User: The surface to be covered is a helix, with neighboring strands and a loop, on a bacterial Asp23/Gls24 family envelope stress response protein. The binder is an antibody Fv.

Target: MKKSAIEGFVGEKVKENDYLKNSKIAVSLFKNKIKIDIKGEIIPRVEVAQKAQVLEQEIIEGLKSFFGLEHTVKLKVKVNTLSKDDNPKRQRVM

Starting Fv: VH: EVTLKESGPALVKPTQTLTLTCTFSGFSLVNLFVGVGWIRQPPGKALEWLANIYFGDQKVVNPSLKNRLTISKDTSKNQVVLTMTNMDPVDTATYYCARIGKLRFDVWGQGTMVTVSS VL: DIQMTQSPSSLSASVGDRVTITCLASEDINKYLAWYQQKPGKAPKLLIYYASTLQSGVPSRFSGSGSGTDYTLTISSLQPEDFATYYCQQSGNILKTFGGGTKVEIK

Backbone model:
Amino acid sequence: MKKSAIEGFVGEKVKENDYLKNSKIAVSLFKNKIKIDIKGEIIPRVEVAQKAQVLEQEIIEGLKSFFGLEHTVKLKVKVNTLSKDDNPKRQRVM
Amino acid sequence: EVTLKESGPALVKPTQTLTLTCTFSGFSLVNLFVGVGWIRQPPGKALEWLANIYFGDQKVVNPSLKNRLTISKDTSKNQVVLTMTNMDPVDTATYYCARIGKLRFDVWGQGTMVTVSS
Amino acid sequence: DIQMTQSPSSLSASVGDRVTITCLASEDINKYLAWYQQKPGKAPKLLIYYASTLQSGVPSRFSGSGSGTDYTLTISSLQPEDFATYYCQQSGNILKTFGGGTKVEIK
């Protein structure tokens, strides 16, 4: 099984959800775990967290349905943001 | 191992402000796909969702309580704080914090009983 | 806001019985529904999410089904430890509405 096929599938799912722009996906395959790192720019919306959890569910279901994978999936998204919020870090999720 | 624990006063007088802290371990709110929520349960009654907080300080509050609830986080301490103003005896309940991910509350704290009486 | 109507509010059953609990959403929640079990004095425990996905460590006698607005939790053969209150919870939107609960009592 090729990580590039998984990266392609995840990339399509990210594009179907338009809250991330200029996204880049990296997949790391381990014996019992798949790590998926997504970098991108967040379009600020009230419902970004809801859409992110929908995306996570869709990725997990697709890995099971299309690739037969039952691995533990860890998704991380690194975002570039220029807007202030209550979080002092350089990231914003809205 | 993922754990959450609620802390705060057991007794509050009517009109006072309640402040509850959820201290958690085994996960971090830097992950876009997880959050922490607050749910309460009056004695003998159903669960009522109060508020969620996520990565980037995104917040959702139960509309029926929006003017009374504030939710915040301290990522460096792995804490989430719920503040509810103008407490009333009908707010007497067990208050839970829980992790939300994949659109469900998968790990819960043990709960803390808060009684509102004079 | 999405209303969740859970039924029945209570039921009595014997060990070995098949138990069915229903939740109706006021609008389509696209299978974003979870089921929880709560025993007296304890925090709720997640059983099922995404309508039919069994949480890790939950016995296979628990199953969920449904789509759209109509959802069902089934316990295929009730065990003594299954006497509890059950709640559904929708995540079809950003508001996380719980159903009113179903108390399952021994009879």

How should I read the mutants?

Reply: Structures and outcomes alike are computed, and none has been checked by experiment. H: and L: mark the antibody's heavy and light chains, target residues have no prefix, and numbering is sequential along each chain. Each mutant is compared with the parent sequence, the best so far, which changes only when a mutant improves on it. The starting Fv has no reliable placement on the target.

User: What does L:Ile94His do in CDR-L3?

Reply: Predicted affinity is lower. Histidine offers hydrogen bonding that isoleucine lacks, but neither version settles into a dependable pose.

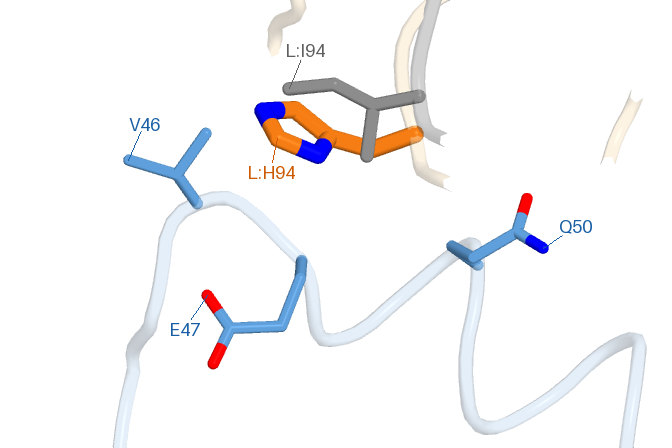
L:Ile94His near Val46, Glu47 and Gln50, with the old side chain gray, the new one orange and target residues blue. Here and below, any dashes link polar atoms that lie close in one sampled model; a bond that most other predictions lack is treated as absent in the text.

User: And L:Ser91Ile, in the same loop?

Reply: The calculation disfavors it. A small hydroxyl gives way to a branched hydrocarbon, and the placement stays uncertain.

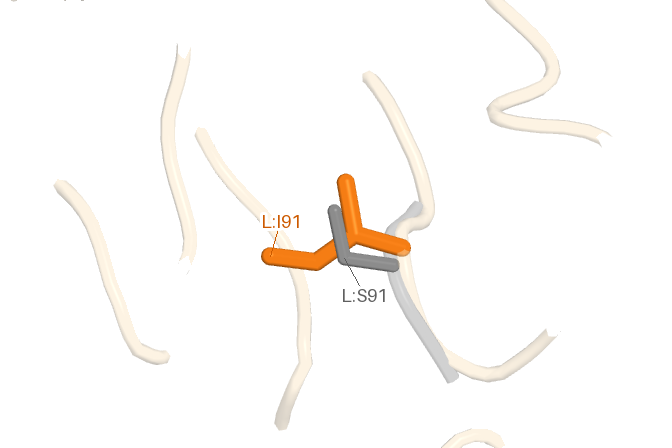
L:Ser91Ile, with the old binder overlaid on the new pose.

User: What about L:Tyr49Arg in the framework?

Reply: It lowers predicted affinity. A positive charge replaces an aromatic ring, with no trustworthy contacts to explain the result.

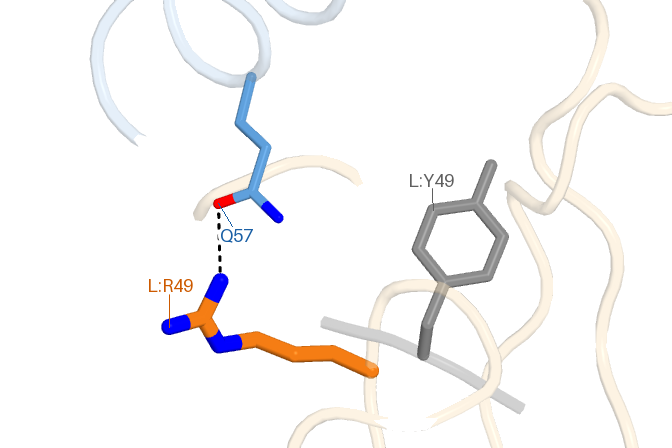
L:Tyr49Arg beside Gln57.

User: How does H:Leu103Ser/L:Lys96Leu fare?

Reply: The pair is disfavored. CDR-H3 loses a hydrophobic side chain and CDR-L3 gains one, but the pose remains unresolved and their effects cannot be separated.

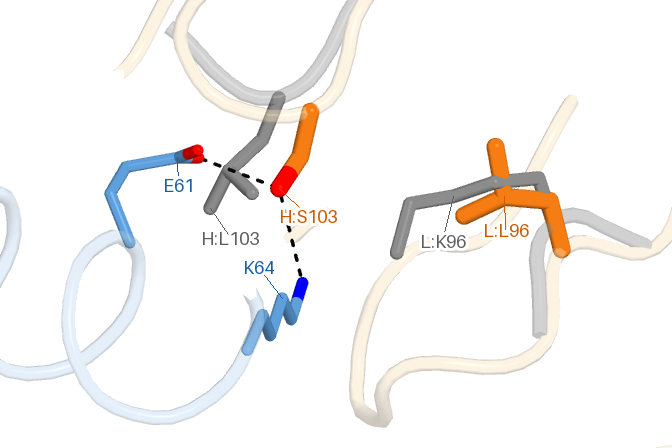
H:Leu103Ser/L:Lys96Leu near Glu61 and Lys64, with the old binder overlaid on the new pose.

User: And H:Leu103Ile?

Reply: Predicted affinity drops. Only the side chain's branch point moves, and without a credible complex the cause is unclear.

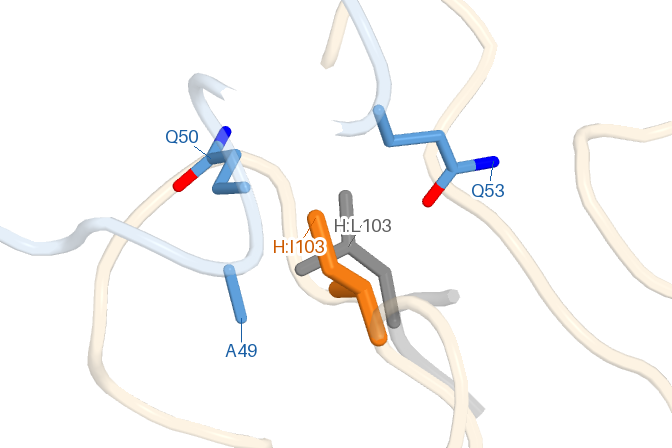
H:Leu103Ile near Ala49, Gln50 and Gln53, with the old binder overlaid on the new pose.

User: What about H:Lys102Val next door?

Reply: It is disfavored, so the starting Fv remains the parent sequence. Trading a long, charged side chain for a short, nonpolar one leaves the placement undefined.

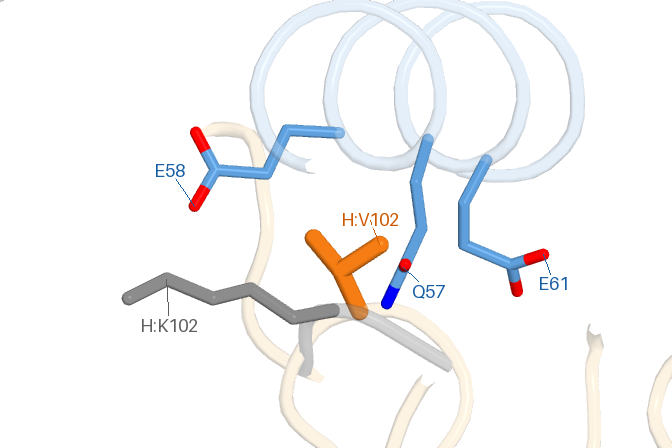
H:Lys102Val near Gln57, Glu58 and Glu61, with the old binder overlaid on the new pose.

User: What happens with H:Val30Asp/L:Ile94His?

Reply: Predicted affinity is higher, and both mutations enter the parent sequence. A pose emerges in which L:His94 grazes Gln50, while H:Asp30 in CDR-H1 has no consistent partner. Histidine alone is disfavored, which suggests that the aspartate matters, by itself or in combination. These sparse contacts do not show why.

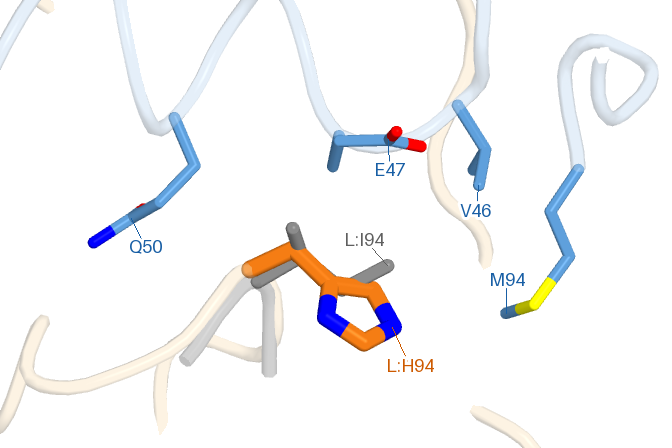
L:Ile94His among Val46, Glu47, Gln50 and Met94.

User: And H:Gln58Asp in CDR-H2?

Reply: The calculation favors it, and it carries forward. Glutamine rests against Val48 and hydrogen-bonds to the Ala49 backbone, whereas aspartate bonds to both backbones. These residues lie near the start of the helix, where exposed amide groups plausibly suit a negative charge.

The antibody also shifts. H:Leu32 meets Val48, and L:His94 lies against Glu47 and hydrogen-bonds to it. Meanwhile, the backbones of H:Phe33 and H:Ile100 lose their bonds to Gln53, and H:Lys102 leaves Ile60.

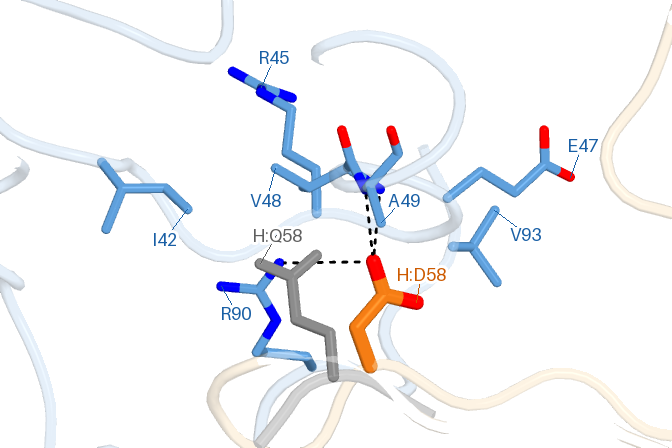
H:Gln58Asp with nearby residues including Glu47, Val48 and Ala49.

User: What does L:Gly92Ser do?

Reply: Predicted affinity is essentially unchanged, so glycine stays. Either residue only brushes Gln50 from CDR-L3, and the added hydroxyl appears to contribute little.

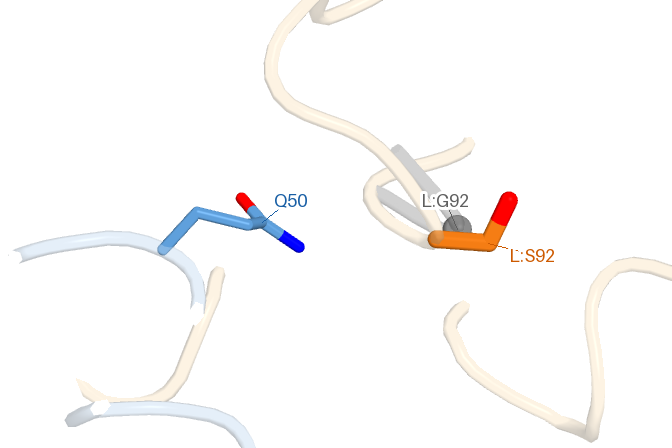
L:Gly92Ser beside Gln50.

User: How about H:Phe33Val in CDR-H1?

Reply: This mutant has higher predicted affinity and becomes the parent sequence. Phenylalanine contacts Ala52, Gln53, Glu56, Leu75 and Val77, spanning helix and strand. Valine keeps Ala52, Gln53 and Leu75.

As the pose adjusts, H:Leu103 leaves Val54, but H:Asn31 meets Lys76 and bonds to the Val77 backbone. H:Leu32 also forms a backbone-to-backbone hydrogen bond with Val77. The smaller side chain may let the loop settle against the strand.

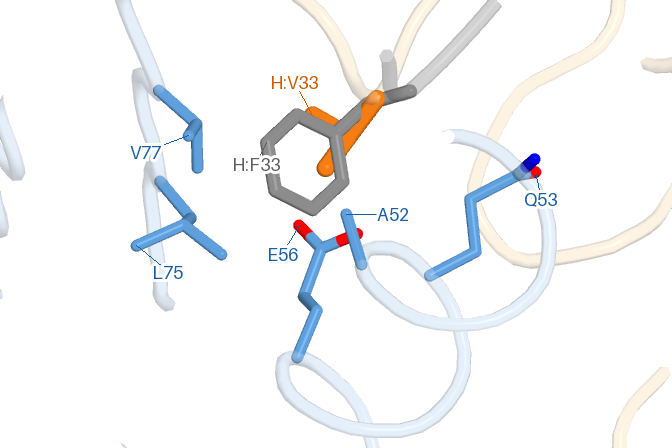
H:Phe33Val among Ala52, Gln53, Glu56, Leu75 and Val77.

User: And L:Ser91Glu?

Reply: It is strongly disfavored by the calculation. The serine's backbone hydrogen-bonds to Gln50, while with glutamate the antibody has no reliable placement. Isoleucine is also disfavored here, so space may be limited.

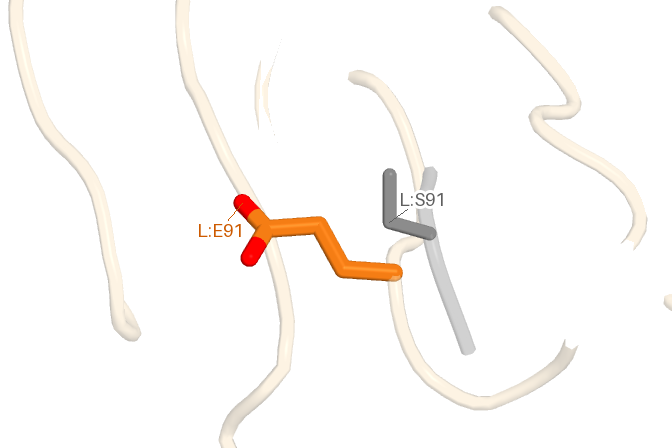
A close-up of L:Ser91Glu.

User: What about L:Lys96Gln in CDR-L3?

Reply: Predicted affinity is about the same, and lysine stays. Its hydrogen bond to Gln50 disappears and glutamine finds no lasting partner, while elsewhere H:Asp30 reaches Lys78. That bond seems dispensable in this setting.

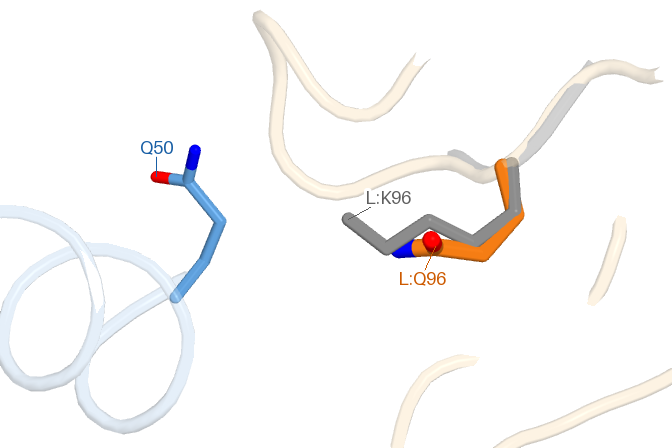
L:Lys96Gln beside Gln50.

User: And L:Lys96Leu on its own?

Reply: Predicted affinity is much lower. Leucine likewise gives up the Gln50 bond, but now the antibody moves. The L:Ser91 backbone also releases Gln50, and L:Tyr50 leaves Glu61. H:Val33 exchanges its packing against Gln53 for a backbone hydrogen bond, H:Tyr54 meets Gln50, and H:Asp30 meets Lys78. Since glutamine is tolerated, polarity probably matters more here than charge.

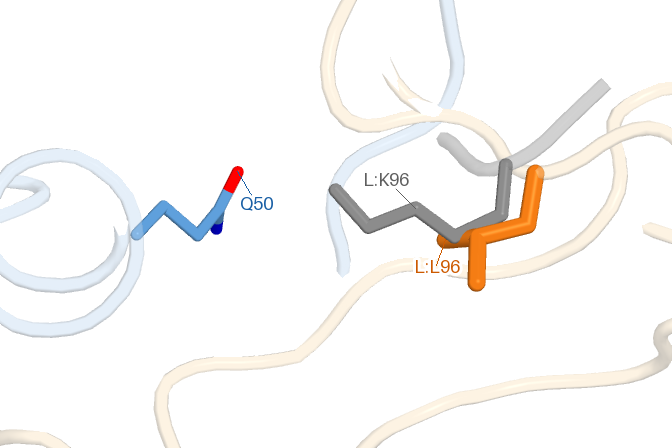
L:Lys96Leu beside Gln50.

User: How does H:Gly101Phe/L:His94Asn fare?

Reply: The calculation strongly disfavors the pair. In CDR-H3, phenylalanine only skims Gln53, as glycine does. L:Asn94 still touches Glu47 but lacks histidine's hydrogen bond to it and its contact with Gln50. The L:Asn93 backbone loses its Gln50 bond too, although H:Leu103 regains Val54. Lost polar contacts or lost glycine flexibility could be responsible, and neither mutation can be singled out.

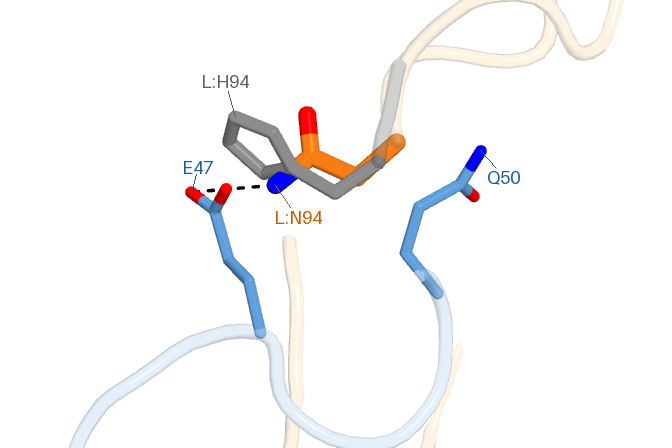
L:His94Asn near Glu47 and Gln50.

User: What about H:Val33Tyr?

Reply: Predicted affinity falls sharply. Valine's fit against Ala52, Gln53 and Leu75 gives way to an uncertain pose. Phenylalanine can occupy this position, so ring size alone is an incomplete explanation. The extra hydroxyl may be hard to accommodate between helix and strand.

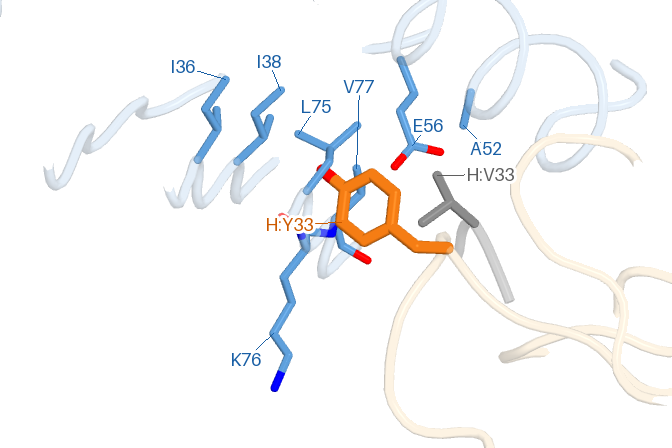
H:Val33Tyr overlaid on the earlier pose, near residues including Ala52, Glu56, Leu75 and Val77.

User: And H:Leu32Asp beside it?

Reply: It is heavily disfavored. Leucine nestles among Val48, Ala49, Ala52, Val77 and Val79, with its backbone bonded to that of Val77. Aspartate merely grazes Lys74 and Lys76 in a shifted pose. H:Asn31 loses Lys76 and Val77, and the H:Lys102 backbone loses Gln53. The likely cause is the cost of burying a charge in a hydrophobic patch.

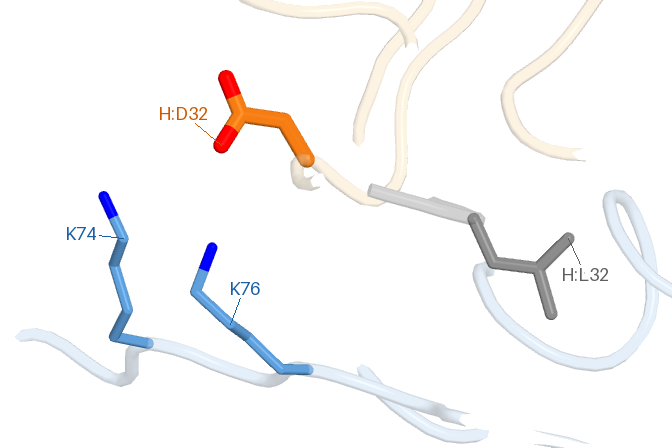
H:Leu32Asp near Lys74 and Lys76, with the old binder overlaid on the new pose.

User: What does H:Asp58Gln do?

Reply: Predicted affinity is much higher, and glutamine returns to the parent sequence. Aspartate's bonds to the Val48 and Ala49 backbones give way to contact with Ile42. Elsewhere, H:Asp30 forms a salt bridge with Lys76, H:Phe55 lies against Lys78, and L:Tyr50 hydrogen-bonds to Glu61.

This reverses the earlier preference, and the only other sequence difference between the two comparisons is H:Phe33Val. The pose allowed by valine may suit glutamine's longer reach.

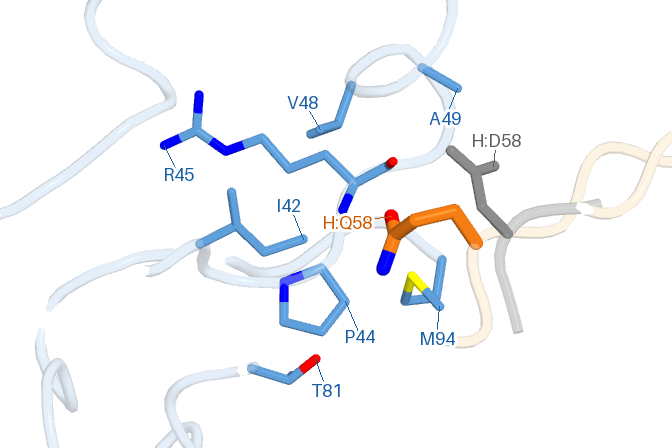
H:Asp58Gln with nearby residues including Ile42, Val48 and Ala49.

User: Which sequence comes out best overall?

Reply: The mutant carrying H:Val30Asp/H:Phe33Val/L:Ile94His has the highest predicted affinity, far above the start, and a confidently modeled interface.

Its sequence: VH: EVTLKESGPALVKPTQTLTLTCTFSGFSLDNLVVGVGWIRQPPGKALEWLANIYFGDQKVVNPSLKNRLTISKDTSKNQVVLTMTNMDPVDTATYYCARIGKLRFDVWGQGTMVTVSS VL: DIQMTQSPSSLSASVGDRVTITCLASEDINKYLAWYQQKPGKAPKLLIYYASTLQSGVPSRFSGSGSGTDYTLTISSLQPEDFATYYCQQSGNHLKTFGGGTKVEIK

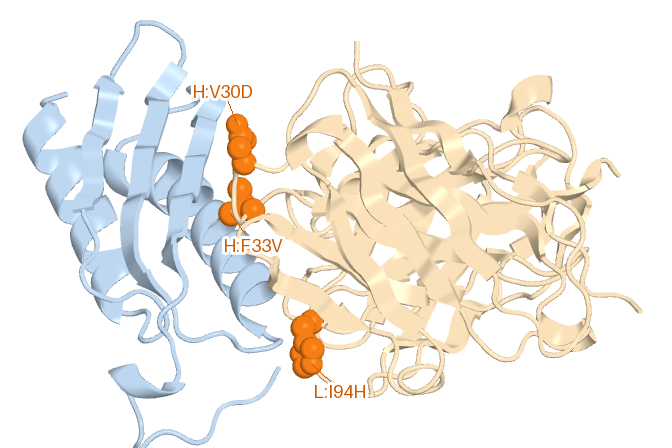
The whole final complex, with the target pale blue, the binder pale orange and side chains that differ from the start as orange spheres.

User: What does this target want from a binder?

Reply: The predictions favor a hydrophobic anchor between helix and strand, supplied by H:Leu32, with compact H:Val33 beside it. Polar neighbors hold the strand: H:Asn31 bonds to the Leu75 and Val77 backbones, and acidic H:Asp30 pairs with Lys76. With H:Val33 present, glutamine is preferred at H:58, against Ile42.

Along the helix, Gln50 takes hydrogen bonds from L:Lys96 and the L:Ser91 backbone, with L:His94 alongside. Gln53 bonds to the backbones of H:Lys102 and H:Leu103, and H:Lys102 also pairs with Glu56. The aromatic L:Tyr32 and L:Tyr50 together cover Val54, Gln57 and Glu61.

The calculations argue against aspartate at H:32, aromatic rings at H:33, larger side chains at L:91 and leucine in place of a polar residue at L:96. They also favor judging each mutation in context, since a preference can reverse after a change in another loop.